The target is a DUF4258 domain-containing protein from Devosia.

Target sequence: MPQFRVIDLRSQMVEPEYLVDARSPEDAAQQSLGEKGIRGGQNRARLLCRVYWIDSEGATNMVRLYRPLWGASS

Starting nanobody, numbered sequentially rather than by an antibody scheme: QVQLVESGGGLVQPGGSLRLSCAASGFTFNKALMNWVRQPPGKGLEWVSGISYNSINITYADSVEGRFTIIRDNDKKMVYLQMTSLKTEDTAVYYCAREDWNSPLFSYGIADVEGQGTQVTVSS

A model of the two together, with the target as the first chain:
Amino acid sequence: MPQFRVIDLRSQMVEPEYLVDARSPEDAAQQSLGEKGIRGGQNRARLLCRVYWIDSEGATNMVRLYRPLWGASS
Amino acid sequence: QVQLVESGGGLVQPGGSLRLSCAASGFTFNKALMNWVRQPPGKGLEWVSGISYNSINITYADSVEGRFTIIRDNDKKMVYLQMTSLKTEDTAVYYCAREDWNSPLFSYGIADVEGQGTQVTVSS
């Protein structure tokens, strides 16, 4: 399983980091933050985290995950 | 060894357009995430836009989405920011920034910028 670095953006003051092995960036966020996030978010007020990984070509990738509009997390 | 040289800033009226350029050297450009960040007067750095090594994953801050376009040219080791519909709140020094696995852009709560930046002033 790939390793992901999850940067928690929920507090707006501190950015805790988590290193997790997961199948996807979304799974990494679920494991580390306990919240399911989605790509292509609707606004920055719902920004959950940034998730980084190194792909098979050795390049660094990142996605931003957002809280869904309904069923919002705590 | 790492060098990022920003250019293309200037004075422009609201509603105007500018294209910023960033020339990169001293690192493996085609494997790095590239970003634009800006520092408004009297404020800290804020992230503007980011682009993956292959241009497939492109993101923007809400405040600029629909007005700014980030582009990269891996052959020339260049990053661009095409800015349109400029507003006075876009006034800032603009920097390009790289990030990789070991140096996420905000891993210490602030971004590390490596270039001198380029001033954009939007004023009527």

Every structure and every change in binding described here comes from computation, not from measurement.

The first variant carries the binder substitution S107->H and scores level with the starting design, which remains the incumbent. S107 only grazes target E17. In the variant, H107 and its neighbor Y108 make backbone hydrogen bonds to target E15, but these bring no net predicted gain.

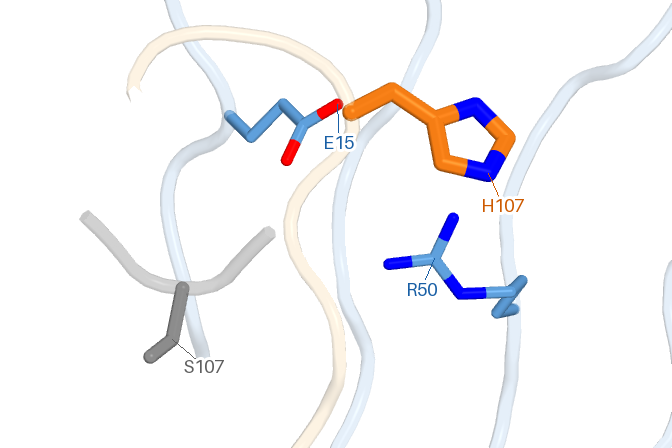
S107->H beside target E15 and R50, with the old side chain in gray, the new one in orange and target residues in blue. Only one of the repeated predictions is pictured each time, with dashes for its possible hydrogen bonds; the text follows the consensus of the predictions, so the two can differ.

W101->I is predicted to destabilize the complex. The tryptophan lies against target Q3, F4, R5, L19, Y52, W53 and I54, all on strands, and makes backbone hydrogen bonds to target R5 and T60. The isoleucine cannot be placed reliably, but a short, branched side chain probably covers this surface less well than a flat aromatic ring.

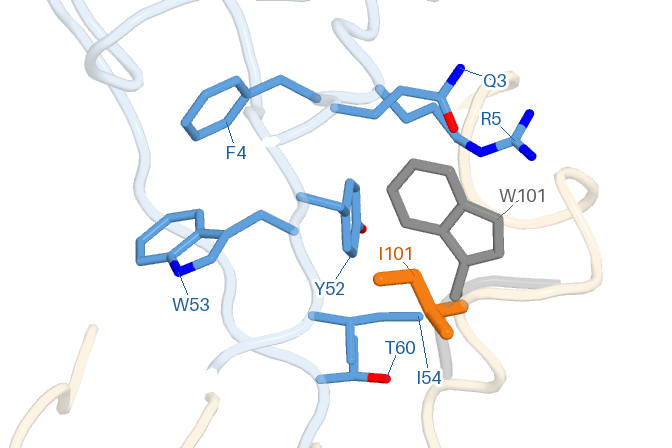
W101->I overlaid on the incumbent's pose, among target Q3, F4, R5, Y52, W53 and I54.

Y53->Q leaves predicted binding about the same, and the incumbent stays. Binder Y53 hydrogen-bonds to target D55 and E57 and rests against D55 and A59. Glutamine can also donate hydrogen bonds, which might explain the tolerance, although its position is uncertain.

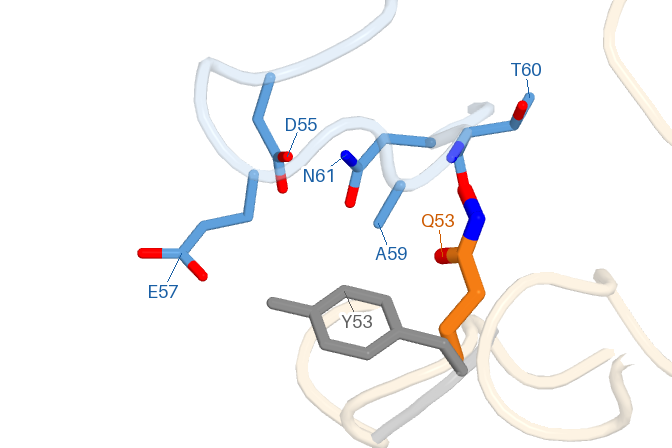
Y53->Q near target D55, E57 and A59.

Combining L33->Q with E99->N gives a poorer predicted binder. In the incumbent, L33 contacts target Y52, T60, N61 and M62, while E99 leans on and hydrogen-bonds to the same Y52. One substitution makes a hydrophobic contact polar, and the other shortens a side chain and removes its charge. The variant has no dependable structure, and either change could be responsible.

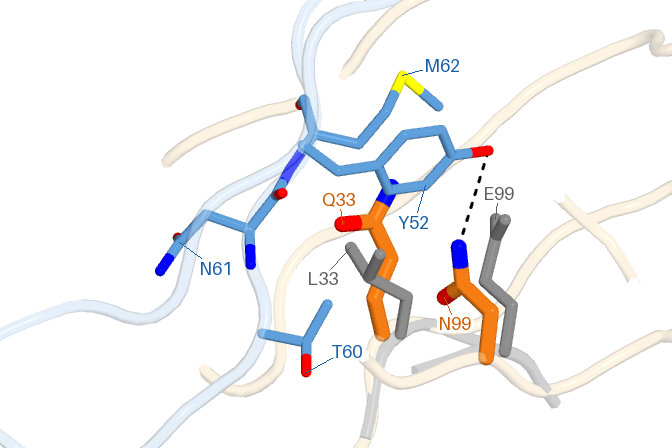
L33->Q and E99->N with target Y52, T60, N61 and M62.

With W101->T and S107->K together, the modelled interface deteriorates. Neither new residue is confidently placed. Threonine is far too small to span the target strands as W101 does, whereas S107 has little contact to lose. Position 101 is therefore the likelier cause, in line with the isoleucine result, though this pair does not isolate it.

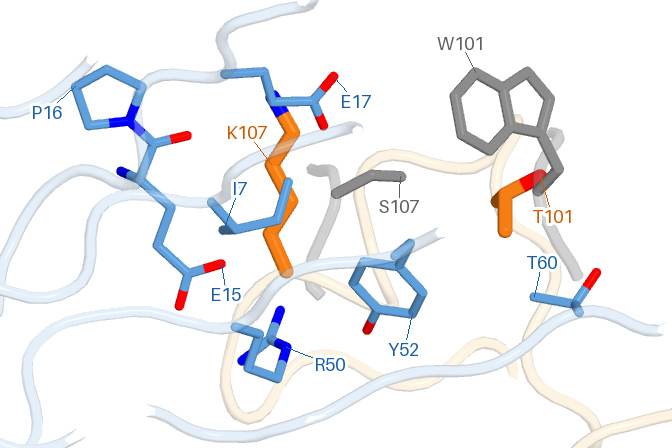
W101->T and S107->K overlaid on the incumbent's pose, with target E15, E17, R50, Y52 and T60.

D100->L is expected to make little difference and is not kept. Binder D100 only brushes target T60, and where the leucine would sit is unclear. Exchanging an acid for a hydrophobic residue with so little effect suggests that this side chain contributes little, even though both of its neighbors engage the target.

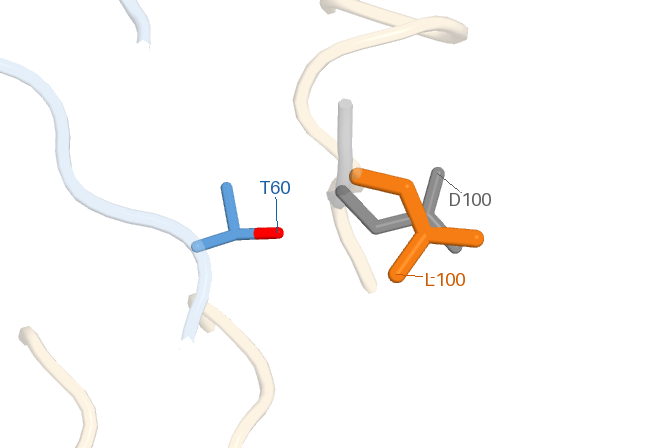
D100->L next to target T60.

K31->W scores below the incumbent. Binder K31 lies against target A59, and its backbone hydrogen-bonds to the backbone of target T60. Such a bond needs no particular side chain, but it does need the two chains to stay close. A bulky indole may hinder that approach, though there is no trustworthy model of the variant to confirm it.

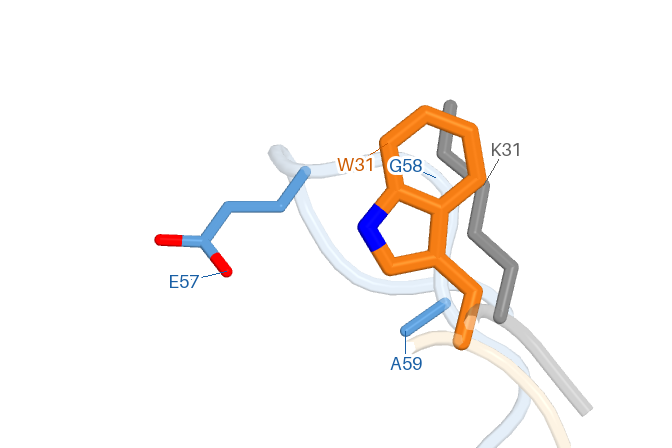
K31->W alongside target E57, G58 and A59.

After F106->V, predicted binding is essentially unchanged, so the starting design stays in place. F106 makes only glancing contact with target E15 and R50, and the valine's placement is unresolved. Neither hydrophobic side chain can pair with these charged residues, which may be why one serves as well as the other.

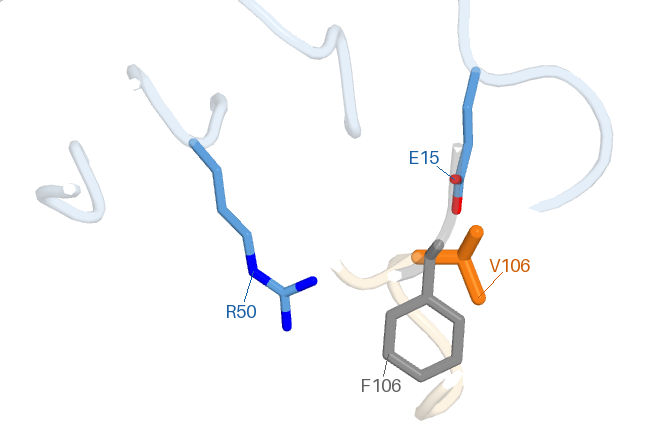
F106->V near target E15 and R50.

The pair Y53->F and D100->H is expected to hurt binding. Phenylalanine lacks the hydroxyl that lets a tyrosine side chain hydrogen-bond to partners such as target D55 and E57, while histidine replaces an aspartate that scarcely reaches target T60. Since glutamine is tolerated at 53 and leucine at 100, the missing donor is a reasonable suspect. With both changed at once and no reliable geometry, that remains an inference.

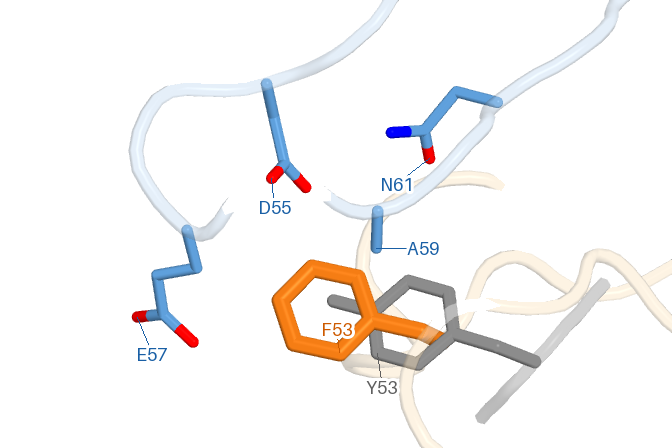
Y53->F with target D55, E57, A59 and N61.

L33->D is predicted to destabilize the complex. The aspartate cannot be located with confidence, but it replaces a leucine that nestles against target Y52, T60, N61 and M62. Taking a carboxylate out of water is costly without a compensating partner, so this uncharged patch probably prefers a nonpolar side chain.

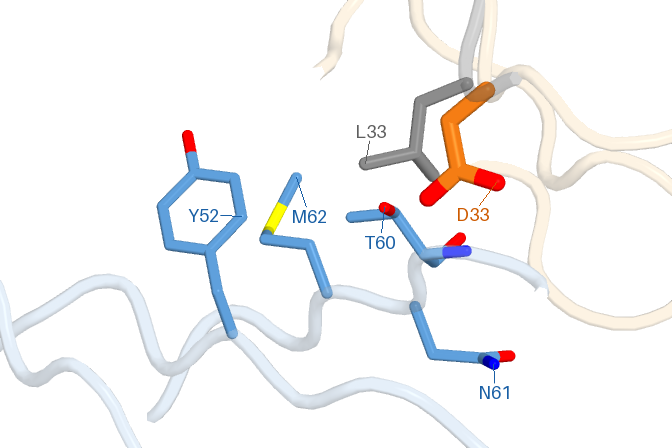
L33->D overlaid on the incumbent's pose, facing target Y52, T60, N61 and M62.

With F106->R, the modelled interface improves, and this variant becomes the incumbent. Where phenylalanine hardly meets the target, arginine forms a salt bridge with target E17 and hydrogen-bonds to the backbone of target E15. Binder S107 also gains a backbone hydrogen bond to E15, while binder L33 loses contact with target N61. The likely benefit is a long, positive side chain beside an acidic stretch. As the comparison with valine shows, one neutral substitution does not mean that a position has nothing to offer.

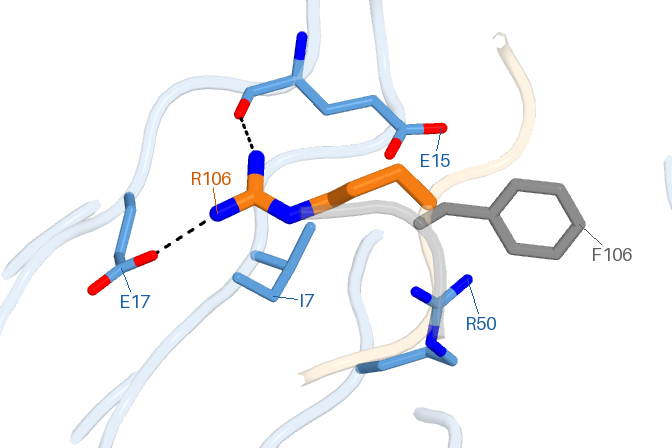
F106->R among target I7, E15, E17 and R50.

R106->Y scores below the new incumbent, so arginine stays. Tyrosine rests on target I7 and E15 and hydrogen-bonds to E17, but it gives up the salt bridge and the bond to the E15 backbone. A neutral hydrogen bond and added packing apparently do not make up for the charge.

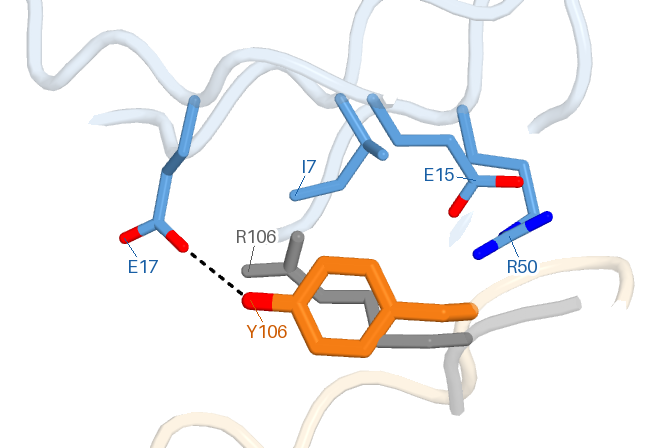
R106->Y beside target I7, E15, E17 and R50.

E99->W yields a much poorer predicted binder. The substitution removes the carboxylate of a residue that hydrogen-bonds to target Y52 and lies against it. No reliable pose is available for the tryptophan, but its large ring system could both forfeit that polar interaction and crowd the surrounding contacts.

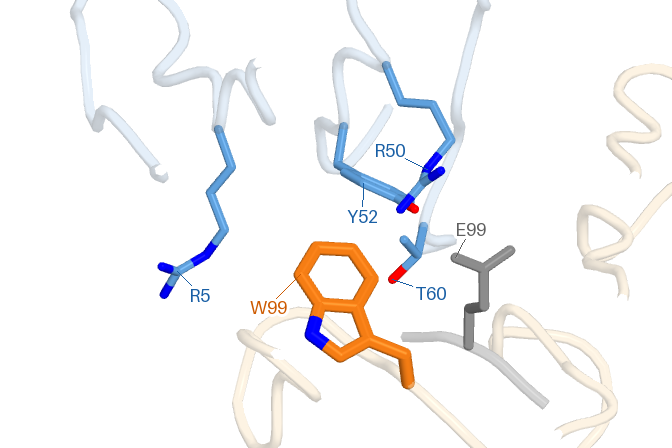
E99->W with target R5, R50, Y52 and T60.

S107->K scores about even with the incumbent and is not carried forward. Lysine keeps the backbone hydrogen bond to target E15 and trades serine's additional hydrogen bond for packing against the same residue. No salt bridge appears despite the opposite charges, so the exchange seems to be one modest contact for another.

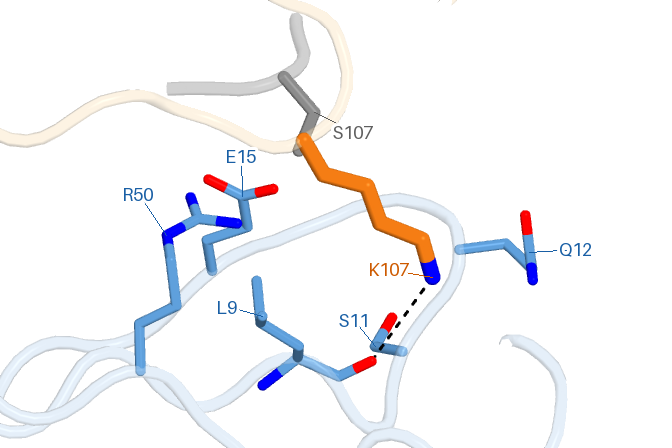
S107->K near target L9, Q12, E15 and R50.

W101->F is predicted to stabilize the complex greatly, and it joins R106 in the incumbent. Phenylalanine touches the same target residues as tryptophan (Q3, F4, R5, L19, Y52, W53 and I54) and keeps the backbone hydrogen bonds to R5 and T60. Elsewhere, binder L33 loses its contact with target M62. These contacts do not explain so large a gain. One possibility is that the smaller ring fits the site with less strain while retaining the aromatic face that isoleucine and threonine lack.

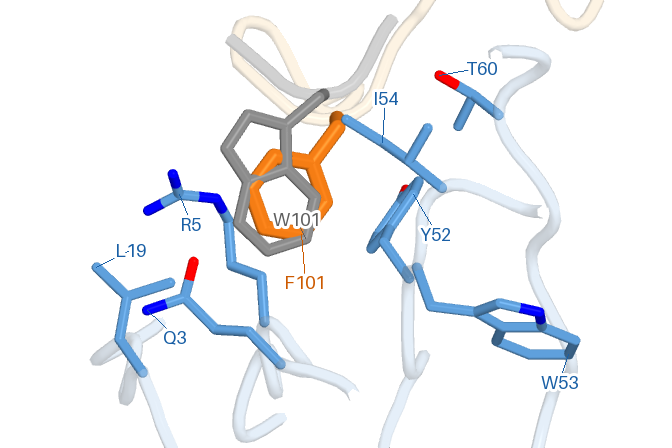
W101->F surrounded by target Q3, R5, L19, Y52, W53 and I54.

Together, L33->I and S107->E are expected to help binding, and both pass into the incumbent. L33 by now touches target Y52 and T60, whereas I33 lies along T60, N61 and M62. E107 keeps the backbone hydrogen bond to target E15, loses serine's other bond to it, contacts target L9, R44 and L47, and forms salt bridges with target R44, R50 and R64. Binder Y108 gains contact with target L9 and a backbone hydrogen bond to E15, while binder T59 loses a hydrogen bond to R64.

An acid within a cluster of arginines is an appealing explanation, and it would fit the lack of gain from histidine or lysine at 107. Neither substitution is tested alone, however, so the credit belongs to the pair.

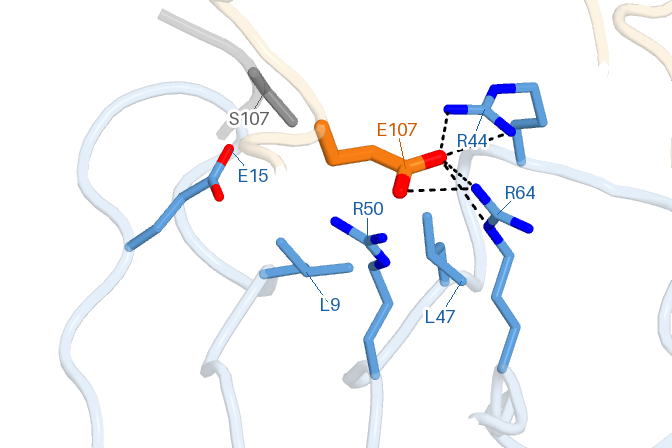
S107->E with target L9, E15, R44, L47, R50 and R64.

With E99->Y, the modelled interface deteriorates sharply. In the current incumbent, E99 forms a salt bridge with target R50 in addition to its hydrogen bond and packing with target Y52. The tyrosine's position is uncertain, but it cannot supply the negative charge. Taken with the tryptophan result, this suggests that the site needs an acid, has little room for a ring, or both.

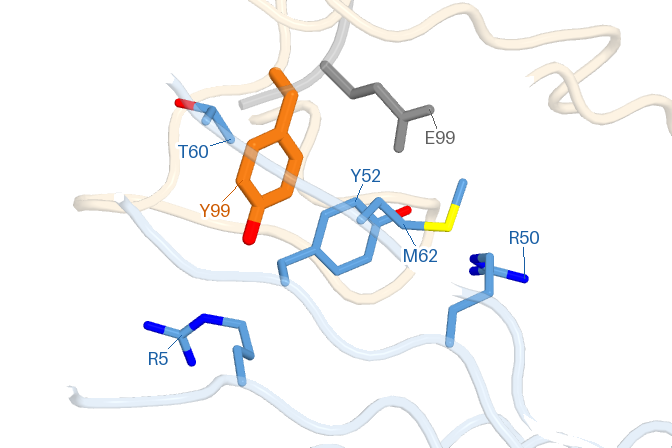
E99->Y near target R5, R50, Y52, T60 and M62.

The variant carrying K31->N and I33->T scores far below the incumbent. Binder K31 now hydrogen-bonds to the backbone of target E57, lies along G58 and A59, and retains its backbone pairing with T60. I33 covers target T60 through M62. Asparagine has less reach than lysine, and threonine is smaller and more polar than isoleucine, so both may loosen the hold on this continuous segment. Neither is modelled with confidence, and their effects cannot be separated.

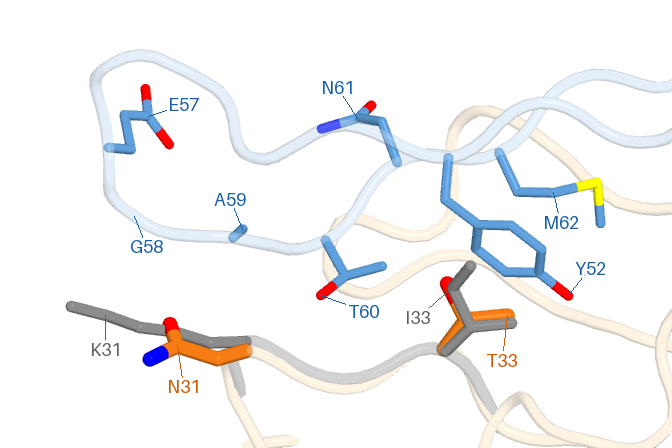
K31->N and I33->T overlaid on the incumbent's pose, along target Y52 and E57 through M62.

I33->V with F101->Y is predicted to destabilize the complex severely, and the incumbent stays. Valine keeps contact with target T60 and M62 but loses N61. Y101 retains the backbone hydrogen bonds and its contacts with target R5, Y52, W53 and I54. It gains a hydrogen bond to target Q3, yet no longer packs against Q3, F4 or L19. The hydroxyl may shift the ring out of a close fit, although the shorter side chain at 33 could share the blame.

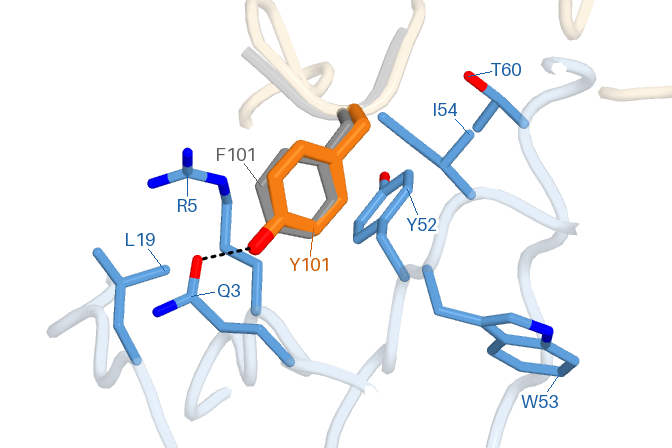
F101->Y among target Q3, R5, L19, Y52, W53 and I54.

The best design overall carries L33->I, W101->F, F106->R and S107->E. It is a far better predicted binder than the starting nanobody, and its interface is modelled with confidence.

Final sequence: QVQLVESGGGLVQPGGSLRLSCAASGFTFNKAIMNWVRQPPGKGLEWVSGISYNSINITYADSVEGRFTIIRDNDKKMVYLQMTSLKTEDTAVYYCAREDFNSPLREYGIADVEGQGTQVTVSS

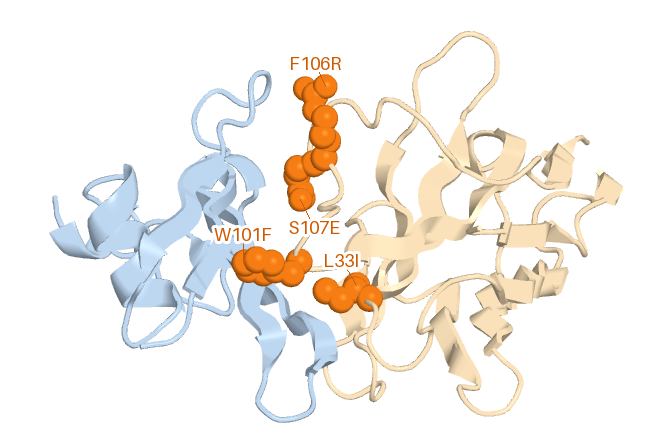
The whole final complex, with the target in pale blue, the binder in pale orange and the side chains that differ from the start as orange spheres.

Against this target, the predictions favor phenylalanine at binder position 101, lying on the strands around target F4, L19 and Y52. Tryptophan does much less well, and isoleucine less well still. They favor glutamate at 99, paired with target R50 and Y52. Along target E57 through M62, they favor lysine at binder 31, a nonpolar side chain such as isoleucine at 33, and probably a hydrogen-bond donor at 53.

At binder positions 106 and 107, the preferred charges are opposite. Arginine suits 106, near the target's acidic E15 and E17, although in the final model it touches E15 and hydrogen-bonds to the backbone of target M13 without the earlier salt bridge. Glutamate at 107, favored in combination with I33, faces target R44, R50 and R64. Binder P104 and Y108 add packing but are untested by substitution, while position 100 tolerates leucine.

The predictions argue against large aromatics at binder 31 or 99, aspartate at 33, and tyrosine in place of R106. On the weaker evidence of paired substitutions, they also discourage glutamine or threonine at 33 and threonine or tyrosine at 101.